The target is a MarR family DNA-binding transcriptional regulator from Aurantimonadaceae.

Target sequence: MSSSAQQPNISAAASPQSRAFVPSLVNIMKSGRALITLRLAEIGLHSGQDHLLVALDPNGAPQLVSQLAEATGVRASTTSKMLDRLELKGLVTRRSDGPDRRHTMVSLTPEGIALRAEVETLWENVEAYIMRGCADGEEEDVRHAASRLDALMTERLRRLR

Starting nanobody, numbered sequentially along the chain: QVQLQESGGGLVQAGGSLRLSCAASGSTEDFLIFGWYRQAPGKEREFVAAIGRFGGTVYADSVKGRFTISRDNAKNTVYLQMNSLKPEDTAVYYCAVSLLFASSGKYWGQGTQVTVSS

This is the structural model for those sequences.
Amino acid sequence: MSSSAQQPNISAAASPQSRAFVPSLVNIMKSGRALITLRLAEIGLHSGQDHLLVALDPNGAPQLVSQLAEATGVRASTTSKMLDRLELKGLVTRRSDGPDRRHTMVSLTPEGIALRAEVETLWENVEAYIMRGCADGEEEDVRHAASRLDALMTERLRRLR
Amino acid sequence: QVQLQESGGGLVQAGGSLRLSCAASGSTEDFLIFGWYRQAPGKEREFVAAIGRFGGTVYADSVKGRFTISRDNAKNTVYLQMNSLKPEDTAVYYCAVSLLFASSGKYWGQGTQVTVSS
């Protein structure tokens, strides 16, 4: 028999903790980006370029810019500006099939693939840094909660479309 | 202003090994990515391997499992350990480096010849 989890104290009917949820969520987003941004400077990247690099195929397979924008949840114009900067650094290449920008393909260069792997390592290091504050066994709970929040919020956003 | 000094090339028997080195200097900022490229006679320069500051690597399919790239950040030096060499690996090998912040392209070494005899 697995040990049943005590519902900890959500005696929670209208408690102040339920109202603290949204401010905490905002701070988590702010703090998370700040922690990542500090590390990104060590590999010459700006905020958001990490997310874009990781969304690109790790083997350098071409992807449509429109699909990349959708996958990252960023407007196509913003995605295009970020790609401009990555291309100047030699990390991506773009190719169009004619004059229609909707058919622009983007892929990582070999240098981009190496840097993408470094972004993933950077994210792992930030995770480890954050998790140093966890009590034994708490890490799994934190990861699970983050995964659930991501899923819940993503579904709510989808319904607003 | 960036200078790259390559070494370690030579003649080797098929199945043998060589270790290339490339030391970079002349920059006020750190080096971001070291790479190795090669060019056989009559062919275009092709990618071999690259390594980032924190050890992220990428290899061309033709060398995976046989070649290993590594770097020593304290010495600003990149290495290419080439094992199980084949005649098809015969080429001039070029070291390349990009800088941490500058958006300019790559800086290239002079090349070192690797010849693999059957």

Every structure and binding effect here is a computed prediction, not a measurement.

## Mutant 1: three loops

We begin with Ile33Trp/Arg53Gln/Ser103Trp, one swap in each binder CDR. Ile33 packs against target Glu111, Arg53 hydrogen-bonds to target Glu42 and Glu118, and Ser103 grazes target Leu88 and Lys89. The result is a large predicted loss. No reliable pose emerges, so the cause is unclear.

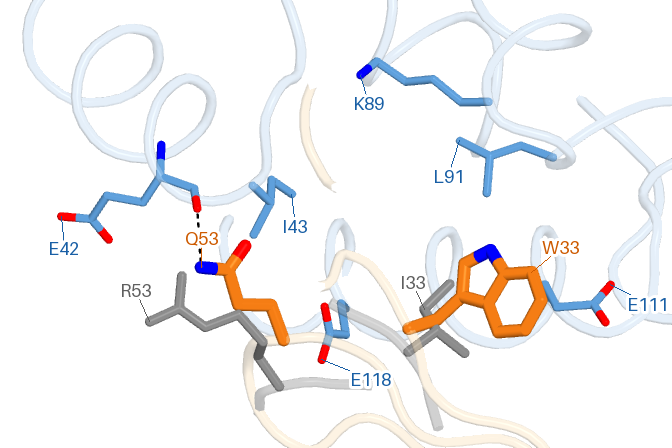
Arg53Gln and Ile33Trp near target Glu42, Glu111 and Glu118, with old side chains gray, new ones orange and target residues blue. Here and below, any dashes link polar atoms that lie close in one sampled model; the text counts only contacts that most of the models share.

## Mutant 2: position 56

Gly56Lys changes a CDR2 residue whose backbone hydrogen-bonds to target Glu118. This is expected to help greatly, and it becomes the current lead. Lysine keeps that bond, packs against target Ala117 and Glu118, and hydrogen-bonds to Thr121, probably covering helix surface that glycine leaves bare.

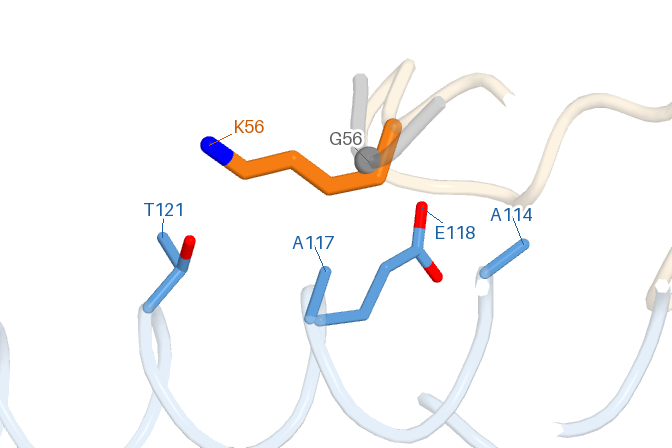
Gly56Lys beside target Ala117, Glu118 and Thr121.

## Mutant 3: rings and a glycine

Next comes Phe54Val/Phe101Tyr/Gly105Lys. Phe54 rests against target Ile43 and Glu118, while in CDR3, Phe101 meets target Gly44 and Gly105 brushes Leu88. We get a predicted loss. Val54 trades target Ile43 for Thr121, Tyr101 moves to Glu42, and Lys105 finds no stable partner. Binder Arg53 also loses its bond to Glu42, so that edge of the interface may loosen.

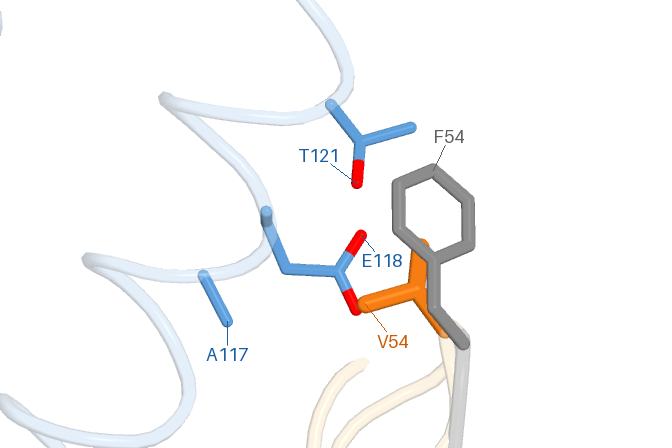
Phe54Val near target Ala117, Glu118 and Thr121, with the old binder overlaid on the new pose.

## Mutant 4: position 32

Leu32Ile reshapes a CDR1 side chain touching target Ile43 and Leu115. The swap is expected to hurt. Isoleucine keeps only Ile43, although binder Ile33 picks up Leu115. Branching nearer the backbone may fit this hydrophobic patch less well.

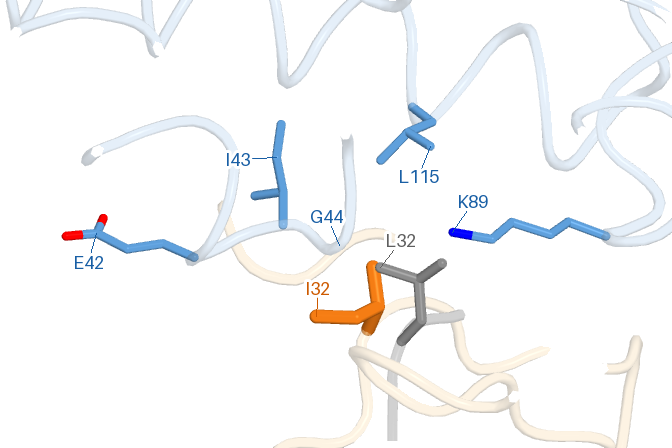
Leu32Ile near target Ile43 and Leu115.

## Mutant 5: along CDR2

In Phe54Lys/Val58Ile, the ring against target Ile43 and Glu118 changes along with a valine contacting target Pro110, Ile113 and Ala114. A large predicted loss follows. Lys54 forms a salt bridge with target Glu42, but Ile58 loses Ala114 and the pose shifts. The new charge pair apparently cannot offset the altered fit.

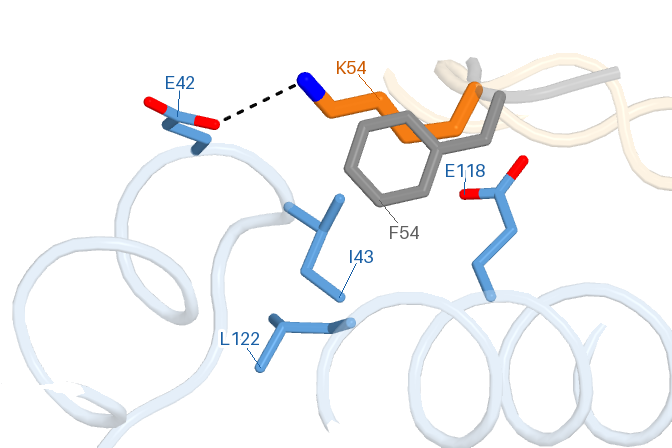
Phe54Lys among target Glu42, Ile43 and Glu118.

## Mutant 6: positions 32 and 58

Leu32Phe/Val58Gln replaces the leucine on target Ile43 and Leu115 and the valine on target Pro110, Ile113 and Ala114. The pair is expected to hurt badly. Both side chains grow, so crowding is possible, but there is no dependable pose to check.

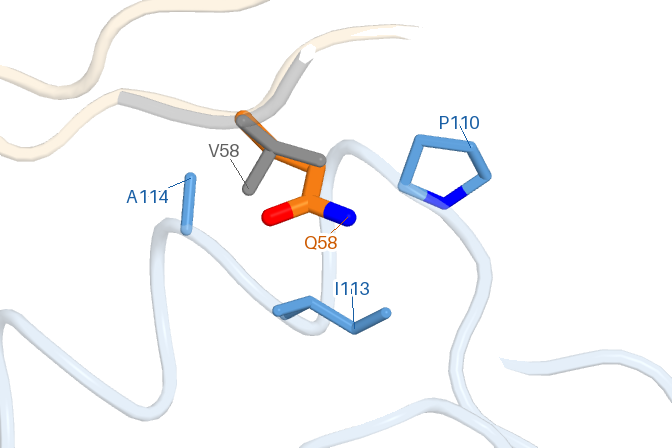
Val58Gln near target Pro110, Ile113 and Ala114.

## Mutant 7: position 103

Ser103Asp puts a negative charge where the binder touches target Leu88. Predicted binding is essentially unchanged, and we keep the current lead. Aspartate retains Leu88 and forms a salt bridge with target Arg85, perhaps gaining only what it pays to shed water.

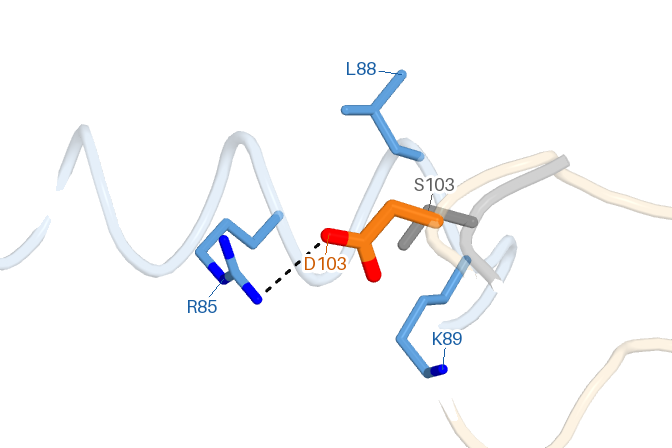
Ser103Asp beside target Arg85, Leu88 and Lys89.

## Mutant 8: positions 56 and 103

Lys56Ser/Ser103Asp repeats that swap near target Leu88 and shortens the lysine contacting target Ala117, Glu118 and Thr121. The prediction is level, so neither is adopted. Ser56 keeps only Glu118, while Asp103 now pairs with target Lys89. Since the aspartate alone is neutral, position 56 probably needs neither lysine's charge nor its reach.

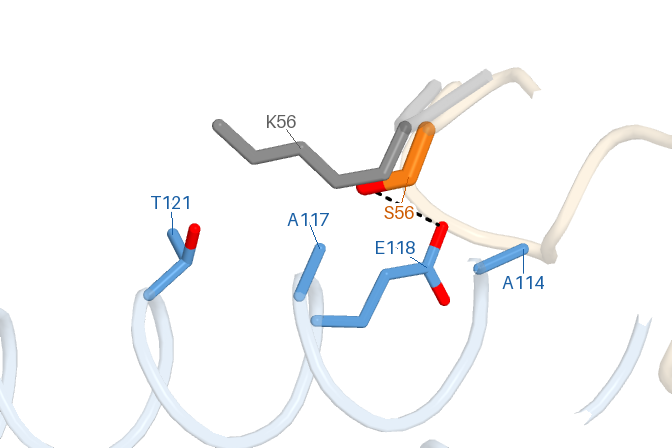
Lys56Ser near target Ala117, Glu118 and Thr121.

## Mutant 9: CDR1 and CDR3

Leu32Ile/Ser98Ile revisits the leucine on target Ile43 and Leu115 and changes a CDR3 serine with no lasting contact. This yields a predicted gain, and both swaps enter the current lead. Ile32 again keeps only Ile43, while Ile98 packs against target Lys89 and Glu111. Framework Tyr37 adds packing on Glu111, though binder Val58 leaves Pro110 and Phe101 leaves Gly44. Because Leu32Ile alone is expected to hurt, Ile98 likely supplies the benefit by filling unused space.

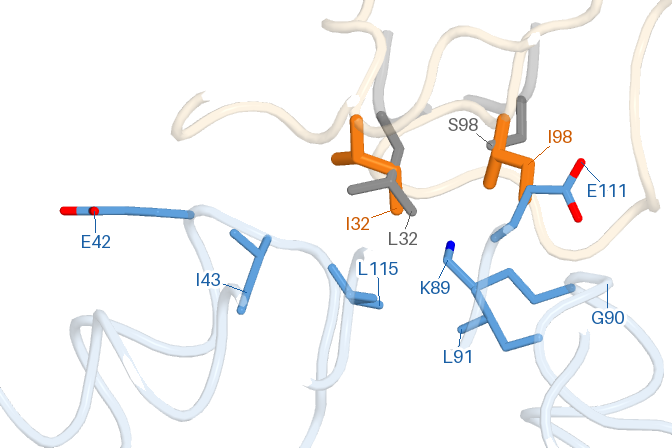
Leu32Ile and Ser98Ile near target Ile43, Lys89, Glu111 and Leu115.

## Mutant 10: two aromatics

Now consider Ile33Tyr/Lys56Phe. Ile33 touches target Glu111 and Leu115, and Lys56 lies against target Ala117 and Glu118. The predicted loss is large. Tyr33 loses Leu115, and Phe56 reaches Thr121 but gives up the backbone bond to Glu118. Binder Leu99 and Ala102 lose their backbone bonds to target Lys89. Either ring may be too bulky.

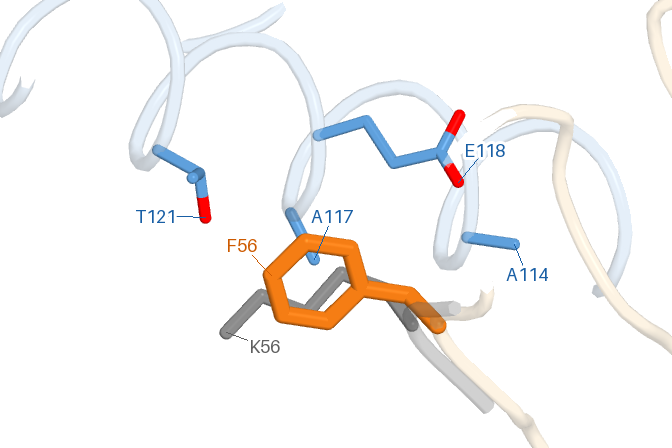
Lys56Phe beside target Ala117, Glu118 and Thr121.

## Mutant 11: positions 54 and 56

Phe54Tyr/Lys56Ile changes two neighbors of target Glu118, which also touch Ile43 and Ala117 respectively. Predicted binding holds steady, as does the current lead. Both keep their contacts, and Tyr54 extends to target Thr121 and Leu122. Retaining a ring at 54 may preserve the fit.

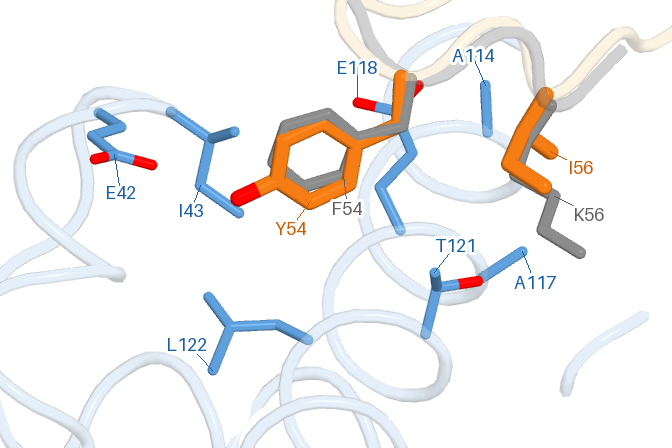
Phe54Tyr and Lys56Ile around target Ile43, Ala117, Glu118 and Leu122.

## Mutant 12: CDR2 and CDR3

In Gly52Ala/Val58Asn/Leu100Lys, Gly52 skims target Glu118, Val58 touches target Ile113 and Ala114, and Leu100 contacts target Ile43, Gly44 and Lys89. The trio is expected to help and joins the current lead.

Ala52 nestles against target Ala114, Leu115 and Glu118. Asn58 hydrogen-bonds to the backbone of target Pro110. Lys100 does likewise with target Ala41, packs against Glu42 and retains Lys89. These additions seem to outweigh backbone bonds lost by binder Lys56, Leu99 and Ala102, though we cannot credit any single swap.

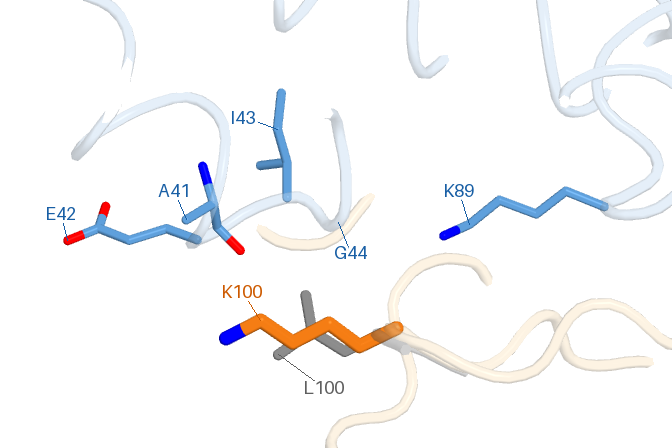
Leu100Lys near target Ala41, Glu42 and Lys89.

## Mutant 13: position 33

Ile33Val trims the side chain against target Glu111 and Leu115. There is no appreciable predicted change, and isoleucine stays. Valine keeps both contacts, suggesting the extra carbon contributes little.

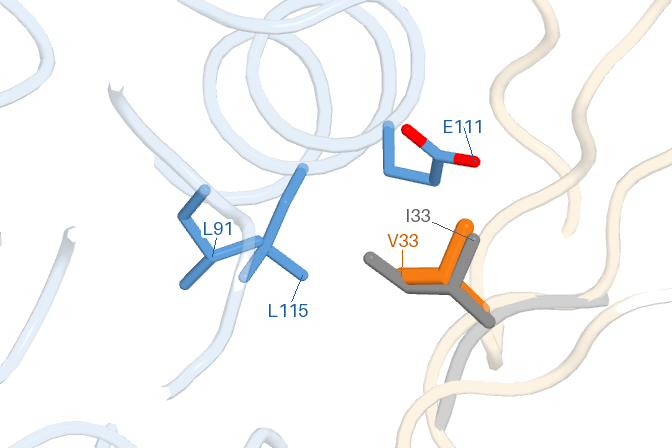
Ile33Val beside target Glu111 and Leu115.

## Mutant 14: a ring and a charge

Phe54Leu/Lys106Ile replaces the ring on target Glu42, Ile43 and Glu118 and the CDR3 lysine salt-bridged to target Glu111. We see a large predicted loss. The binder adopts another pose, with Leu54 disengaged and Ile106 against target Asp84, Arg85 and Leu88. Either original residue, or both, may anchor the usual orientation.

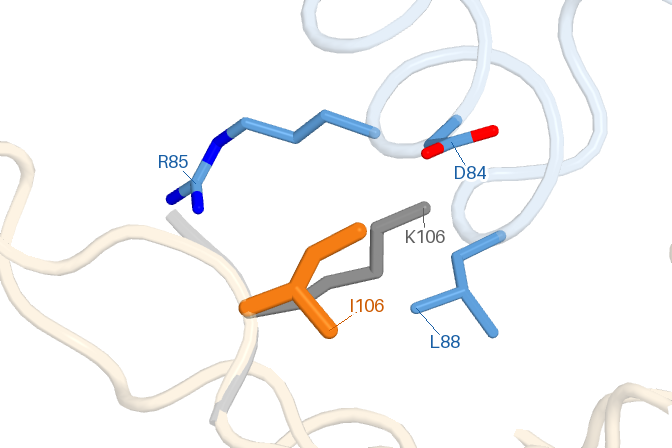
Lys106Ile near target Asp84, Arg85 and Leu88, with the old binder overlaid on the new pose.

## Mutant 15: positions 33 and 101

Ile33Val/Phe101Tyr combines the trim beside target Glu111 and Leu115 with a hydroxyl on a ring now grazing target Lys89. The prediction hardly moves, and neither swap is kept. Contacts stay the same, probably because valine suffices and position 101 is peripheral.

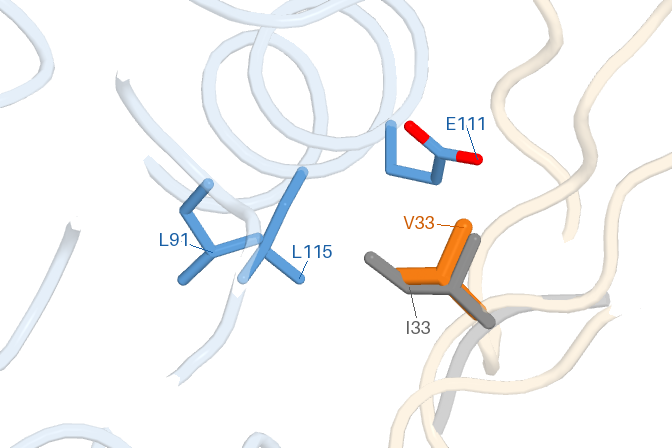
Ile33Val next to target Leu91, Glu111 and Leu115.

## Mutant 16: valines and a glycine

Take Gly55Val/Lys100Gly/Ala102Val. Gly55 bonds through its backbone to target Glu118, Lys100 contacts target Ala41, Glu42 and Lys89, and Ala102 brushes Lys89. Together these are expected to hurt severely. Val55 keeps its bond, Gly100 retains only Lys89, and Val102 loses steady contact, while binder Ser104 picks up target Leu88. The missing lysine contacts may matter, as may strain from replacing Gly55.

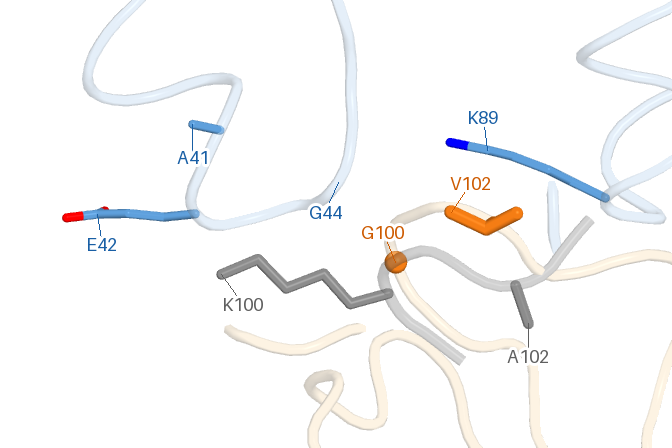
Lys100Gly and Ala102Val near target Ala41, Glu42 and Lys89.

## What the predictions favor

The best design is mutant 12, carrying Leu32Ile/Gly52Ala/Gly56Lys/Val58Asn/Ser98Ile/Leu100Lys. It shows a large predicted gain over the start, with a confidently modelled interface.

Final sequence: QVQLQESGGGLVQAGGSLRLSCAASGSTEDFIIFGWYRQAPGKEREFVAAIARFGKTNYADSVKGRFTISRDNAKNTVYLQMNSLKPEDTAVYYCAVILKFASSGKYWGQGTQVTVSS

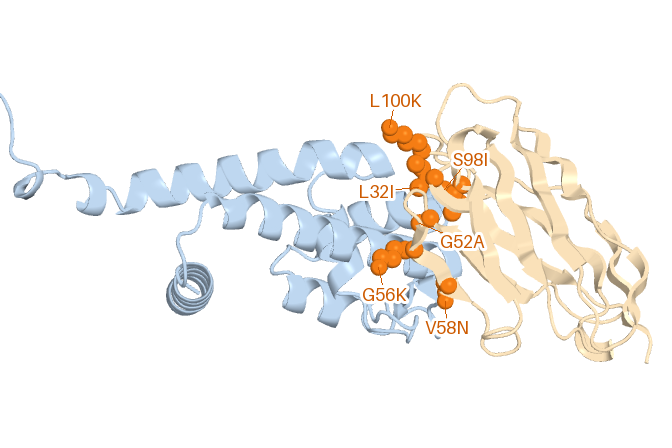
The final complex, with the target pale blue, the binder pale orange and side chains that differ from the start as orange spheres.

The predictions favor a binder whose CDR2 backbone, at positions 53 to 55, hydrogen-bonds to target Glu118. Around that anchor, they favor an aromatic ring at 54 against target Ile43 and a side chain at 56, where lysine, serine and isoleucine all appear acceptable.

Target Glu111 is the other hub, met by binder Tyr37, the positive Lys106, isoleucine or valine at 33, and the hydrophobic Ile98. Binder Ile32 covers target Ile43, and framework Phe47 covers Pro110. A small Ala52 and the polar Asn58 and Lys100, which reach the target's backbone, are favored as a set.

Be wary of large rings at binder positions 32, 33 and 56, and of removing the ring at 54 or the lysines at 100 and 106, though each warning rests on combined swaps. Finally, avoid assuming that a new salt bridge is enough: the one from position 103 brings no predicted gain.